Edits to a minibinder against Kurthia zopfii aconitate hydratase

The target is aconitate hydratase from Kurthia zopfii.

Target sequence: MIKPNLQSAVHNLIIYDLAIRTLNYNLPKIEELKTGSIYKAYTELLLIELRKDYKPLKQQLMLERISIVKWQQVDQFFSDVIVSTSGNDQSLRYAKKVLQYEVDSLVNYSPLS

Starting binder: MFLFDEDEASMSPEEKAVQDEAYREAAKYPSWAPGYLSEEAERAARRIFDEAERRGLIKLRKRR

In silico complex, binder last:
Amino acid sequence: MIKPNLQSAVHNLIIYDLAIRTLNYNLPKIEELKTGSIYKAYTELLLIELRKDYKPLKQQLMLERISIVKWQQVDQFFSDVIVSTSGNDQSLRYAKKVLQYEVDSLVNYSPLS
Amino acid sequence: MFLFDEDEASMSPEEKAVQDEAYREAAKYPSWAPGYLSEEAERAARRIFDEAERRGLIKLRKRR
């Protein structure tokens, strides 16, 4: 069980972790586009900014013995993130559509449009 | 997006409607984070997904 005073931080860690994974996955695909050079450069800047926030958050939670173990796909509606808490793994089930919304809020390409 | 792009692109309007209904029902239950489902919320959404599958409106595409 995640302590109430850490729940918001854990959620933020999860969203940042997913956002970084998503951008890293998308980056080679952007490089294949003829018009992708500006999107590539902006994506790299977003990754730098995301990592600036992610690293201290991850470090803070590791001191509390909390870390993300892995992501698991359940079906087209849900994903699970496996989180270690003091050596005990627990599965947190998330609505994929809400995860997408949260990631999209962090990863804003609007300045390019 | 890596996590979502295949599933989102393949959903029919009927599937999206069932998803919206199930998520609205799940949202009636307390949650400590956006999108996180408590055991009660998960059960509520699951009933709607299971009923929709039984009626042939969706097919669950389980992974792993």

Every structure and every shift in binding described here is a computed prediction, not a measurement.

1. The mutant combines p.Tyr23Asn, p.Trp32Phe and p.Arg46Asn. Binder Tyr23 hydrogen-bonds to the backbone of target Phe77 and packs against Phe78, Ala95 and Lys97. Trp32 touches target Ile2, Gln7 and Leu92, and Arg46 lies near target Arg93, a like charge. The result is a large predicted loss. Asn23 only grazes the target and Phe32 keeps just Gln7, so lost packing probably outweighs any relief of repulsion.

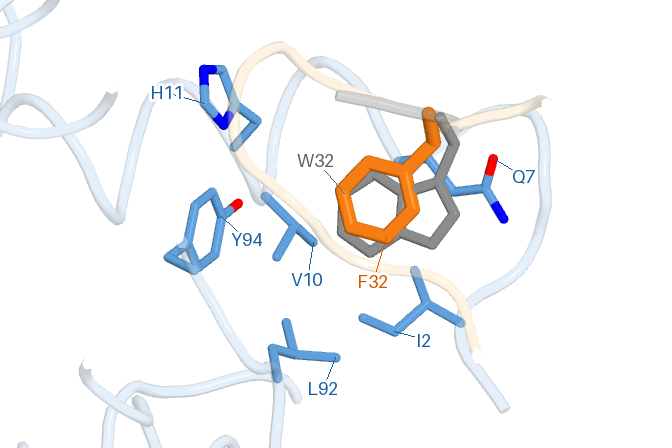
The edit p.Trp32Phe near target Ile2, Gln7 and Leu92, with the old side chain gray, the new one orange and target residues blue. In every panel, a dashed line is a polar contact in that particular model; the text goes by what most predictions agree on, which may be fewer bonds.

2. The edits are p.Phe2Val, p.Tyr23Asp and p.Phe49Glu. Binder Phe2 brushes the target's Tyr25 helix, while Tyr23 and Phe49 both contact target Phe77 and Phe78. Affinity is expected to fall sharply, and no reliable bound structure emerges. Two carboxylates beside these aromatic rings would plausibly be costly to strip of water.

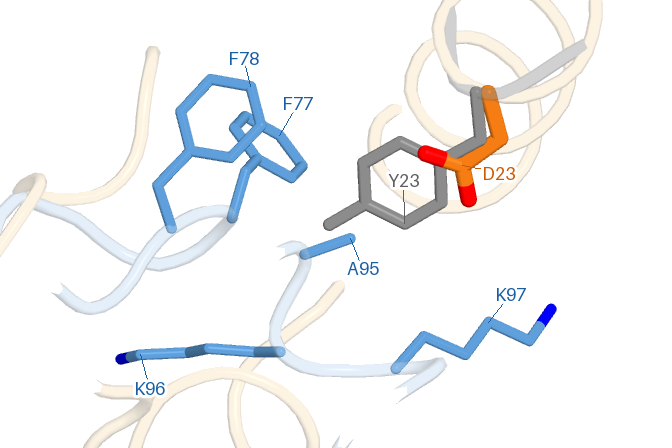
The edit p.Tyr23Asp, laid onto the parent's pose, near target Phe77, Phe78 and Lys97.

3. This mutant carries p.Leu3Ile, p.Met11Trp and p.Leu37Arg. Binder Leu3 touches target Leu18 and Leu99, Met11 touches Gln76 and Phe77, and Leu37 lies against Phe78, Tyr94 and Ala95. It is far less likely to bind, by the model. Ile3 trades Leu99 for Trp71 and Trp11 keeps its partners, but Arg37 loses Tyr94 and Ala95. A charge in this hydrophobic site is a likely cause.

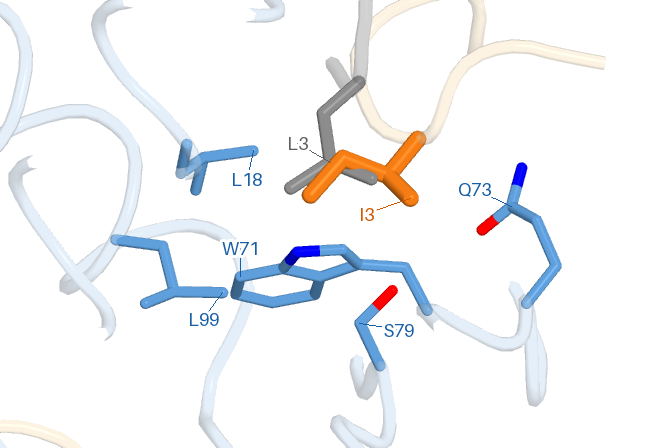
The edit p.Leu3Ile near target Leu18, Trp71 and Leu99.

4. Here p.Leu3Val joins p.Pro34Tyr and p.Ile58Met. Binder Leu3 rests on target Leu18 and Leu99, Pro34 on His11 and Glu102, and Ile58 on Phe77. The mutant underperforms badly in silico. Val3 reaches target Trp71, Met58 stays on Phe77, and Tyr34 leaves His11 for Val98 and Tyr101. Removing proline may loosen its loop, though the edits cannot be separated.

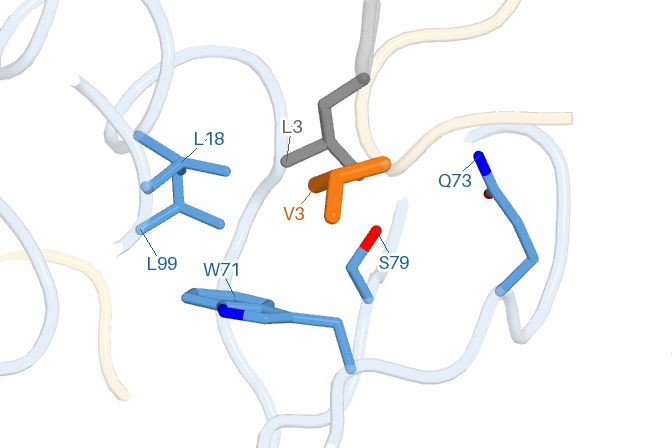
The edit p.Leu3Val near target Leu18, Trp71 and Leu99.

5. The edits are p.Leu3Met, p.Arg46Asn and p.Arg63Tyr. Binder Leu3 contacts target Leu18 and Leu99, Arg46 sits near Arg93, and Arg63 touches Gln73 and pairs its backbone with Val74, close to Lys96. Together they are expected to enhance affinity, and the mutant becomes the parent. Met3 spans target Leu18, Trp71, Gln73 and Ser79, its backbone bonding to Lys96, and Tyr63 lies along Gln73 to Asp75. Broader packing and the removal of two repulsive charges may both help.

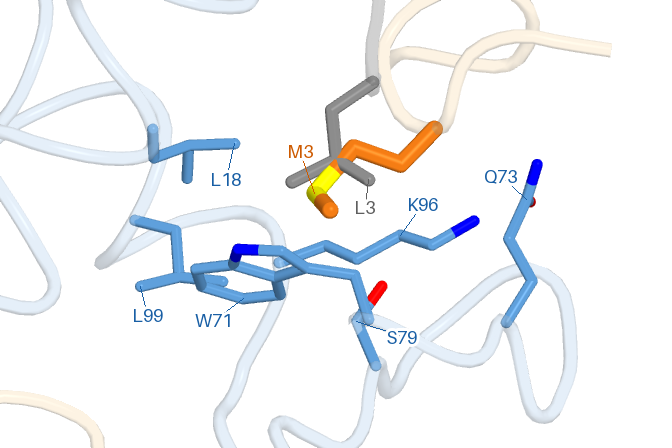
The edit p.Leu3Met near target Leu18, Trp71, Gln73 and Ser79.

6. The mutant makes p.Gln19Thr, p.Asp20Tyr and p.Tyr63Phe. Binder Gln19 touches target Phe77 and Lys97, Asp20 forms a salt bridge with Lys97, and Tyr63 covers Gln73 to Asp75. The model predicts a large loss. Thr19 retains only Phe77, Tyr20 finds no stable partner, and Phe63 leaves Asp75. The broken salt bridge is a reasonable suspect.

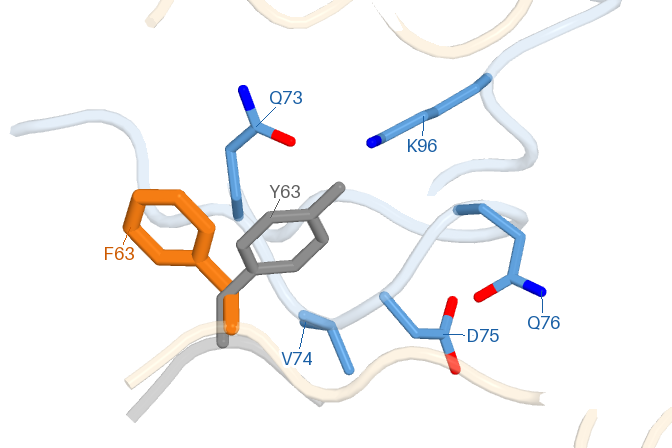
The edit p.Tyr63Phe near target Gln73, Val74 and Asp75.

7. This mutant combines p.Phe4Arg, p.Glu8Trp and p.Arg61Tyr. Binder Phe4 packs against target Leu18, Leu99 and Gln100, Glu8 pairs with Lys97, and Arg61 contacts Gln76. These edits are expected to reduce affinity greatly. The binder shifts, Arg4 makes no lasting contact, and Trp8 touches Lys97 without a salt bridge, while Tyr61 holds Gln76. Arginine probably suits the leucine patch poorly.

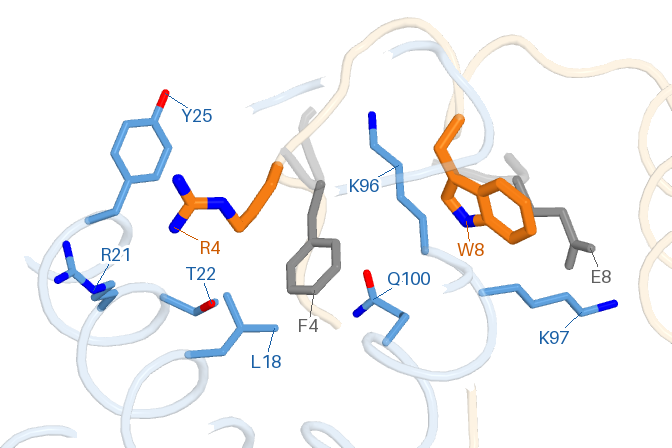
The edits p.Phe4Arg and p.Glu8Trp near target Leu18, Lys97 and Gln100.

8. The edits are p.Phe2Tyr, p.Tyr23Leu and p.Lys62Arg. Binder Phe2 lies on target Arg21, Thr22 and Tyr25, Tyr23 bonds to Phe77 and touches Ala95 and Lys97, and Lys62 pairs with Asp75. Predicted binding is about level with the parent's. Tyr2 moves to target Leu18, Lys96 and Gln100 and hydrogen-bonds to Ser79, and Arg62 keeps the salt bridge. Leu23 preserves the packing without the hydrogen bond, which may be dispensable or offset by Tyr2.

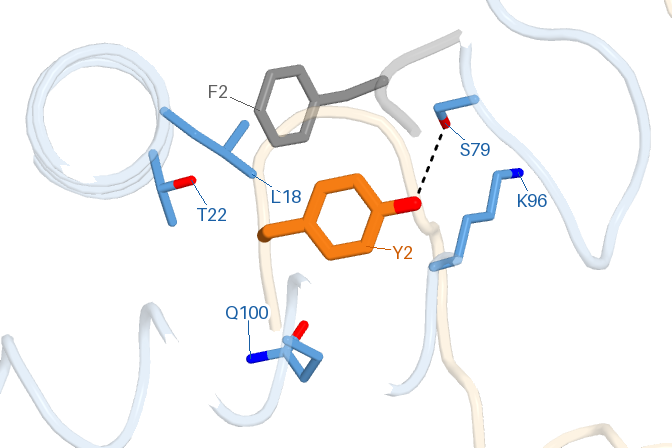
The edit p.Phe2Tyr, with the parent laid onto the new pose, near target Leu18, Ser79 and Gln100.

9. Here p.Phe2Met accompanies p.Glu8Ser and p.Tyr63Phe. Binder Phe2 rests on the target's Tyr25 helix, Glu8 pairs with Lys97, and Tyr63 covers Gln73 to Asp75. The mutant underperforms the parent in silico. Met2 makes only a backbone bond to target Asn26, Ser8 disengages, and Phe63 stops packing against Val74. The cost may be spread across these losses.

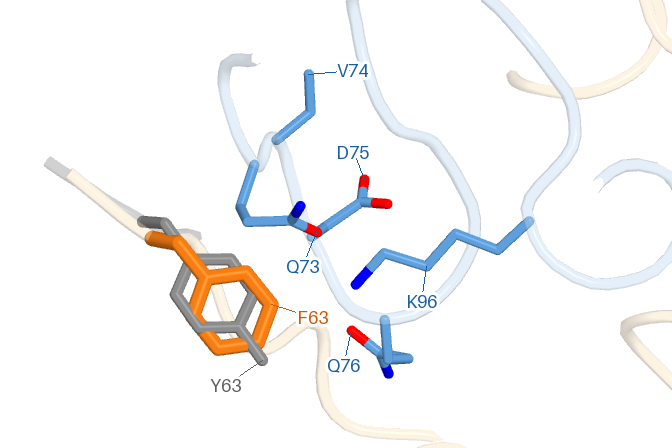
The edit p.Tyr63Phe beside target Gln73, Val74 and Asp75.

10. The mutant carries p.Glu8Met, p.Met11Phe and p.Gln19Gly. Binder Glu8 pairs with target Lys97, Met11 touches Gln76 and Phe77, and Gln19 touches Phe77 and Lys97. Little change in affinity is expected, and the parent stays. Met8 spreads over target Lys96, Lys97 and Gln100, Phe11 keeps both partners, and Gly19 hardly reaches Phe77. New packing may compensate for the missing salt bridge.

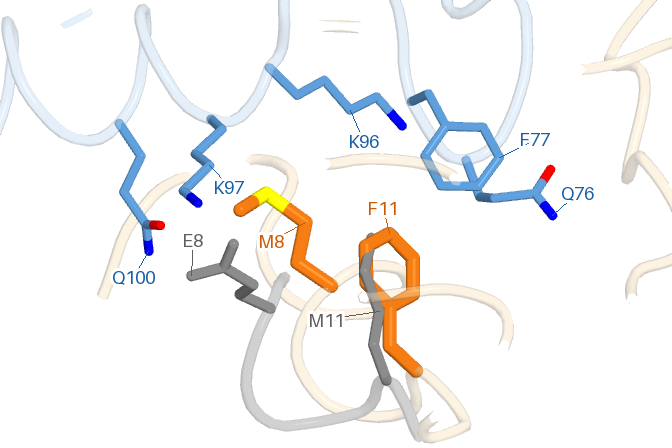
The edits p.Glu8Met and p.Met11Phe near target Gln76, Phe77 and Lys97.

11. The edits are p.Asn46Tyr, p.Phe49Leu and p.Leu60Ile. Binder Asn46 only skims target Phe78, Phe49 packs against Phe77 and Phe78, and Leu60 touches Phe77. This mutant is more likely to bind, by the model, and becomes the parent. Tyr46 packs against target Phe78 and hydrogen-bonds to Asp75, Leu49 keeps both rings, and Ile60 moves to Asp75. Binder Ala45 also meets Phe78. Fuller burial of that ring probably helps, though no edit is tested alone.

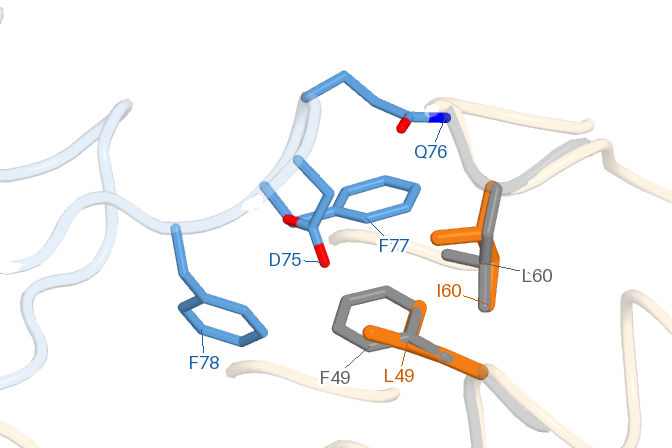
The edits p.Phe49Leu and p.Leu60Ile near target Asp75, Phe77 and Phe78.

12. This mutant makes p.Glu6Lys, p.Tyr36Phe and p.Leu49Ile. Binder Glu6 has no regular partner, Tyr36 lies on target Leu92 and Tyr94, and Leu49 on Phe77 and Phe78. It performs much like the parent in silico and is not kept. Lys6 remains free, while Phe36 and Ile49 preserve the packing, suggesting that both sites mainly need hydrophobic bulk.

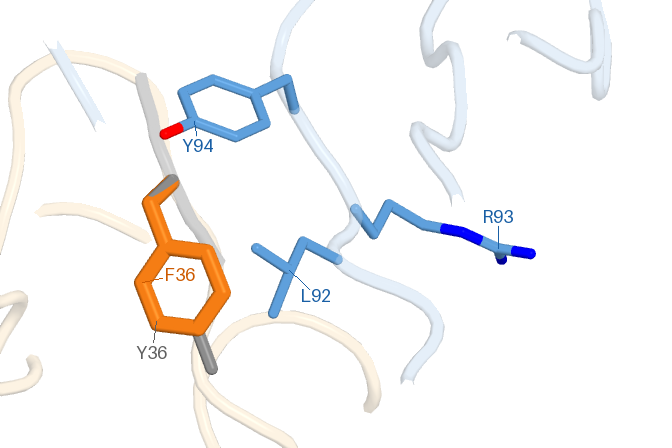
The edit p.Tyr36Phe near target Leu92, Arg93 and Tyr94.

13. The mutant combines p.Met3Leu, p.Gln19Arg and p.Tyr63Lys. Binder Met3 spans target Leu18, Trp71, Gln73 and Ser79, Gln19 touches Phe77, and Tyr63 covers Gln73 to Asp75. The model predicts neither a clear gain nor a loss. Leu3 keeps only Leu18, Arg19 stays on Phe77, and Lys63 retains its packing and backbone bond despite nearby target Lys96. These positions appear tolerant.

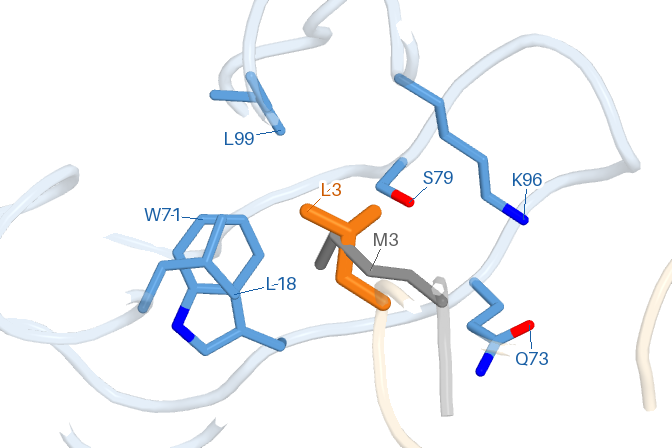
The edit p.Met3Leu near target Leu18, Trp71 and Ser79.

14. The edits are p.Met3Ser, p.Tyr23Phe and p.Tyr36Asp. Binder Met3 occupies the site around target Leu18 and Trp71, Tyr23 bonds to the Phe77 backbone, and Tyr36 rests on Leu92 and Tyr94. A large predicted loss follows. The binder shifts, Ser3 disengages, and Phe23 packs without the hydrogen bond. Asp36 bonds to the backbone of target Arg93, but its charge probably sits poorly against Leu92 and Tyr94.

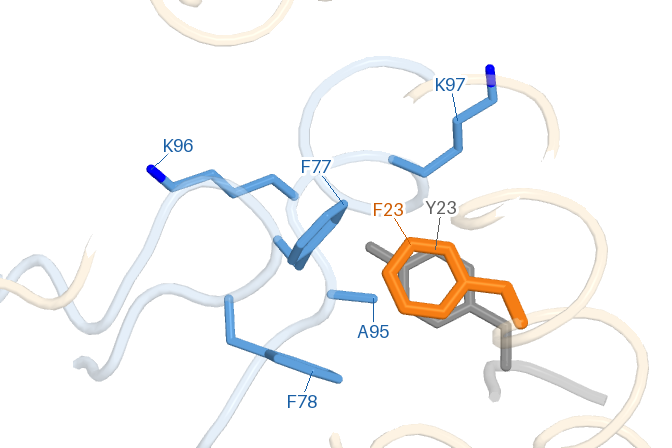
The edit p.Tyr23Phe near target Phe77, Phe78, Ala95 and Lys97.

15. Here p.Met3Leu comes with p.Pro34Gly and p.Tyr63Arg. Binder Met3 contacts target Leu18, Trp71, Gln73 and Ser79, Pro34 contacts His11 and Glu102, and Tyr63 covers Gln73 to Asp75. By the model, binding becomes far less likely. Leu3 keeps Leu18 and Trp71, Arg63 leaves Asp75, and Gly34 makes only glancing contact. Since mutant 13 tolerates similar edits at 3 and 63, the loss of proline's packing and rigidity is the likeliest cause.

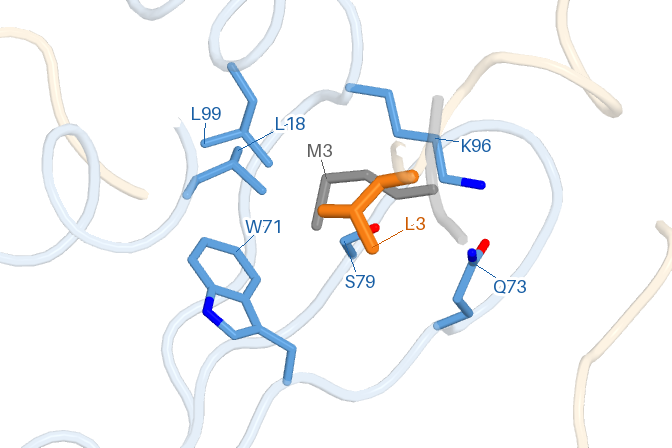
The edit p.Met3Leu beside target Leu18, Trp71 and Gln73.

16. The mutant carries p.Met3Ser, p.Tyr63Arg and p.Arg64Leu. Binder Met3 lies against target Leu18 and Trp71, Tyr63 covers Gln73 to Asp75, and Arg64 has no settled contact. Affinity is expected to stay about the same. Ser3 lets go, Arg63 keeps its backbone bond to target Val74, and Leu64 brushes Gln73 and Val74. Tolerance of Ser3 and Arg63 here points to the other edits in mutants 14 and 15.

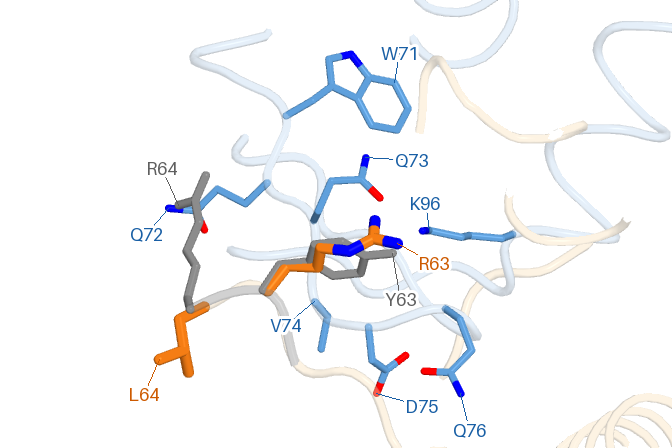
The edits p.Tyr63Arg and p.Arg64Leu near target Gln73, Val74 and Asp75.

17. The edits are p.Glu8Gln, p.Glu15Asp and p.Tyr23Phe. Binder Glu8 pairs with target Lys97, Glu15 hydrogen-bonds to Gln76, and Tyr23 to the Phe77 backbone. The mutant falls far below the parent in silico, with no trustworthy pose and so no contacts to explain it. Each edit is conservative, but weakening three polar links together may be too much.

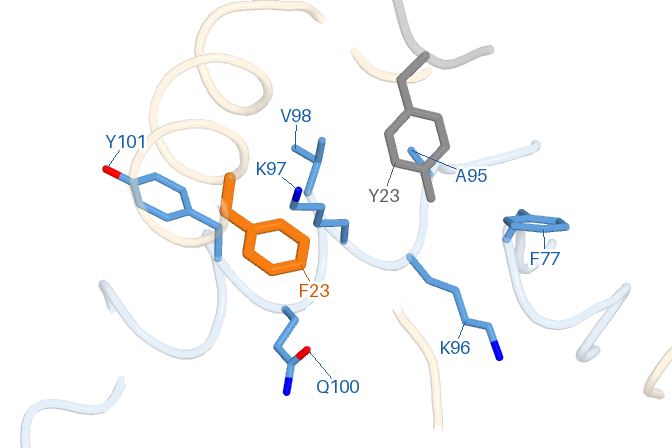
The edit p.Tyr23Phe, laid onto the parent's pose, near target Phe77, Ala95 and Lys97.

18. This mutant combines p.Glu8Pro, p.Ala33Leu and p.Tyr36Glu. Binder Glu8 pairs with target Lys97, Ala33 touches His11, and Tyr36 lies on Leu92 and Tyr94. The combination is expected to reduce affinity. Pro8 disengages, Leu33 moves to target Gln7 and Tyr94, and Glu36 keeps its neighbors. Binder Pro34 loses Glu102 and Leu37 loses Tyr94 and Ala95, suggesting that added bulk or charge unseats the loop.

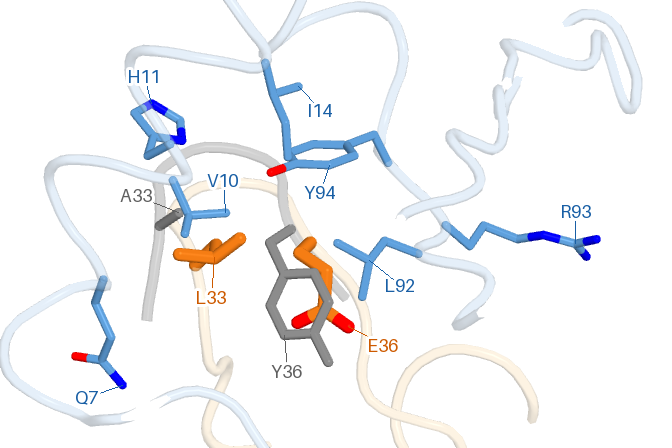
The edits p.Ala33Leu and p.Tyr36Glu near target Gln7, His11, Leu92 and Tyr94.

19. The edits are p.Met3Gln, p.Asp5His and p.Tyr63Asn. Binder Met3 occupies the site around target Leu18 and Trp71, Asp5 bonds to Tyr25 and pairs with Lys29, and Tyr63 covers Gln73 to Asp75. Predicted affinity is essentially unchanged. Gln3 grazes target Tyr25, His5 moves to Gln100, and Asn63 keeps Gln73 and the Val74 backbone bond. The lost contacts apparently contribute little.

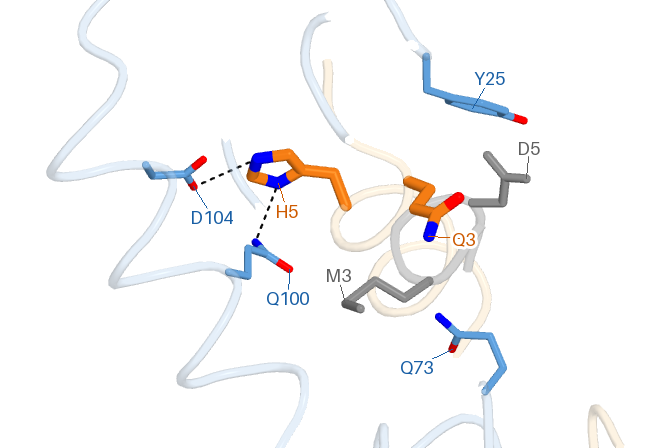
The edits p.Met3Gln and p.Asp5His, with the parent laid onto the new pose, near target Tyr25, Gln73 and Gln100.

The best design overall is mutant 11, which carries p.Leu3Met, p.Arg46Tyr, p.Phe49Leu, p.Leu60Ile and p.Arg63Tyr relative to the start. It far outperforms the starting binder in silico, with a confidently modelled interface.

Final binder: MFMFDEDEASMSPEEKAVQDEAYREAAKYPSWAPGYLSEEAERAAYRILDEAERRGLIKIRKYR

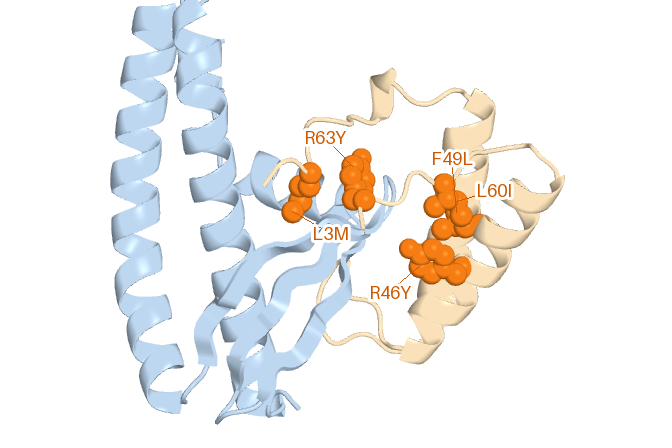
The final complex, with the target pale blue, the binder pale orange and the side chains that differ from the start as orange spheres.

The predictions favor a binder that covers target Phe77 and Phe78 and the strand from Leu92 to Ala95 with uncharged, largely hydrophobic side chains. That means tyrosine at binder position 46, where it also reaches target Asp75, leucine or isoleucine at 49, an aromatic ring at 36 and leucine at 37. Tyrosine is the best-supported choice at 23, although leucine is tolerated in one combination. The model also favors keeping binder Pro34 against target His11 and Glu102, Phe4 against Leu18 and Leu99, and Trp32 near Leu92.

Around this core, the favored polar links join binder Asp20 to target Lys97 and binder Glu15 to target Gln76, with backbone bonds from binder positions 35, 37 and 63. Positions 3, 19 and 63 accept varied side chains. The predictions disfavor charges at 4, 36, 37 and 49, small polar residues at 23, and replacement of Pro34, though each of these preferences is inferred from edits made in combination.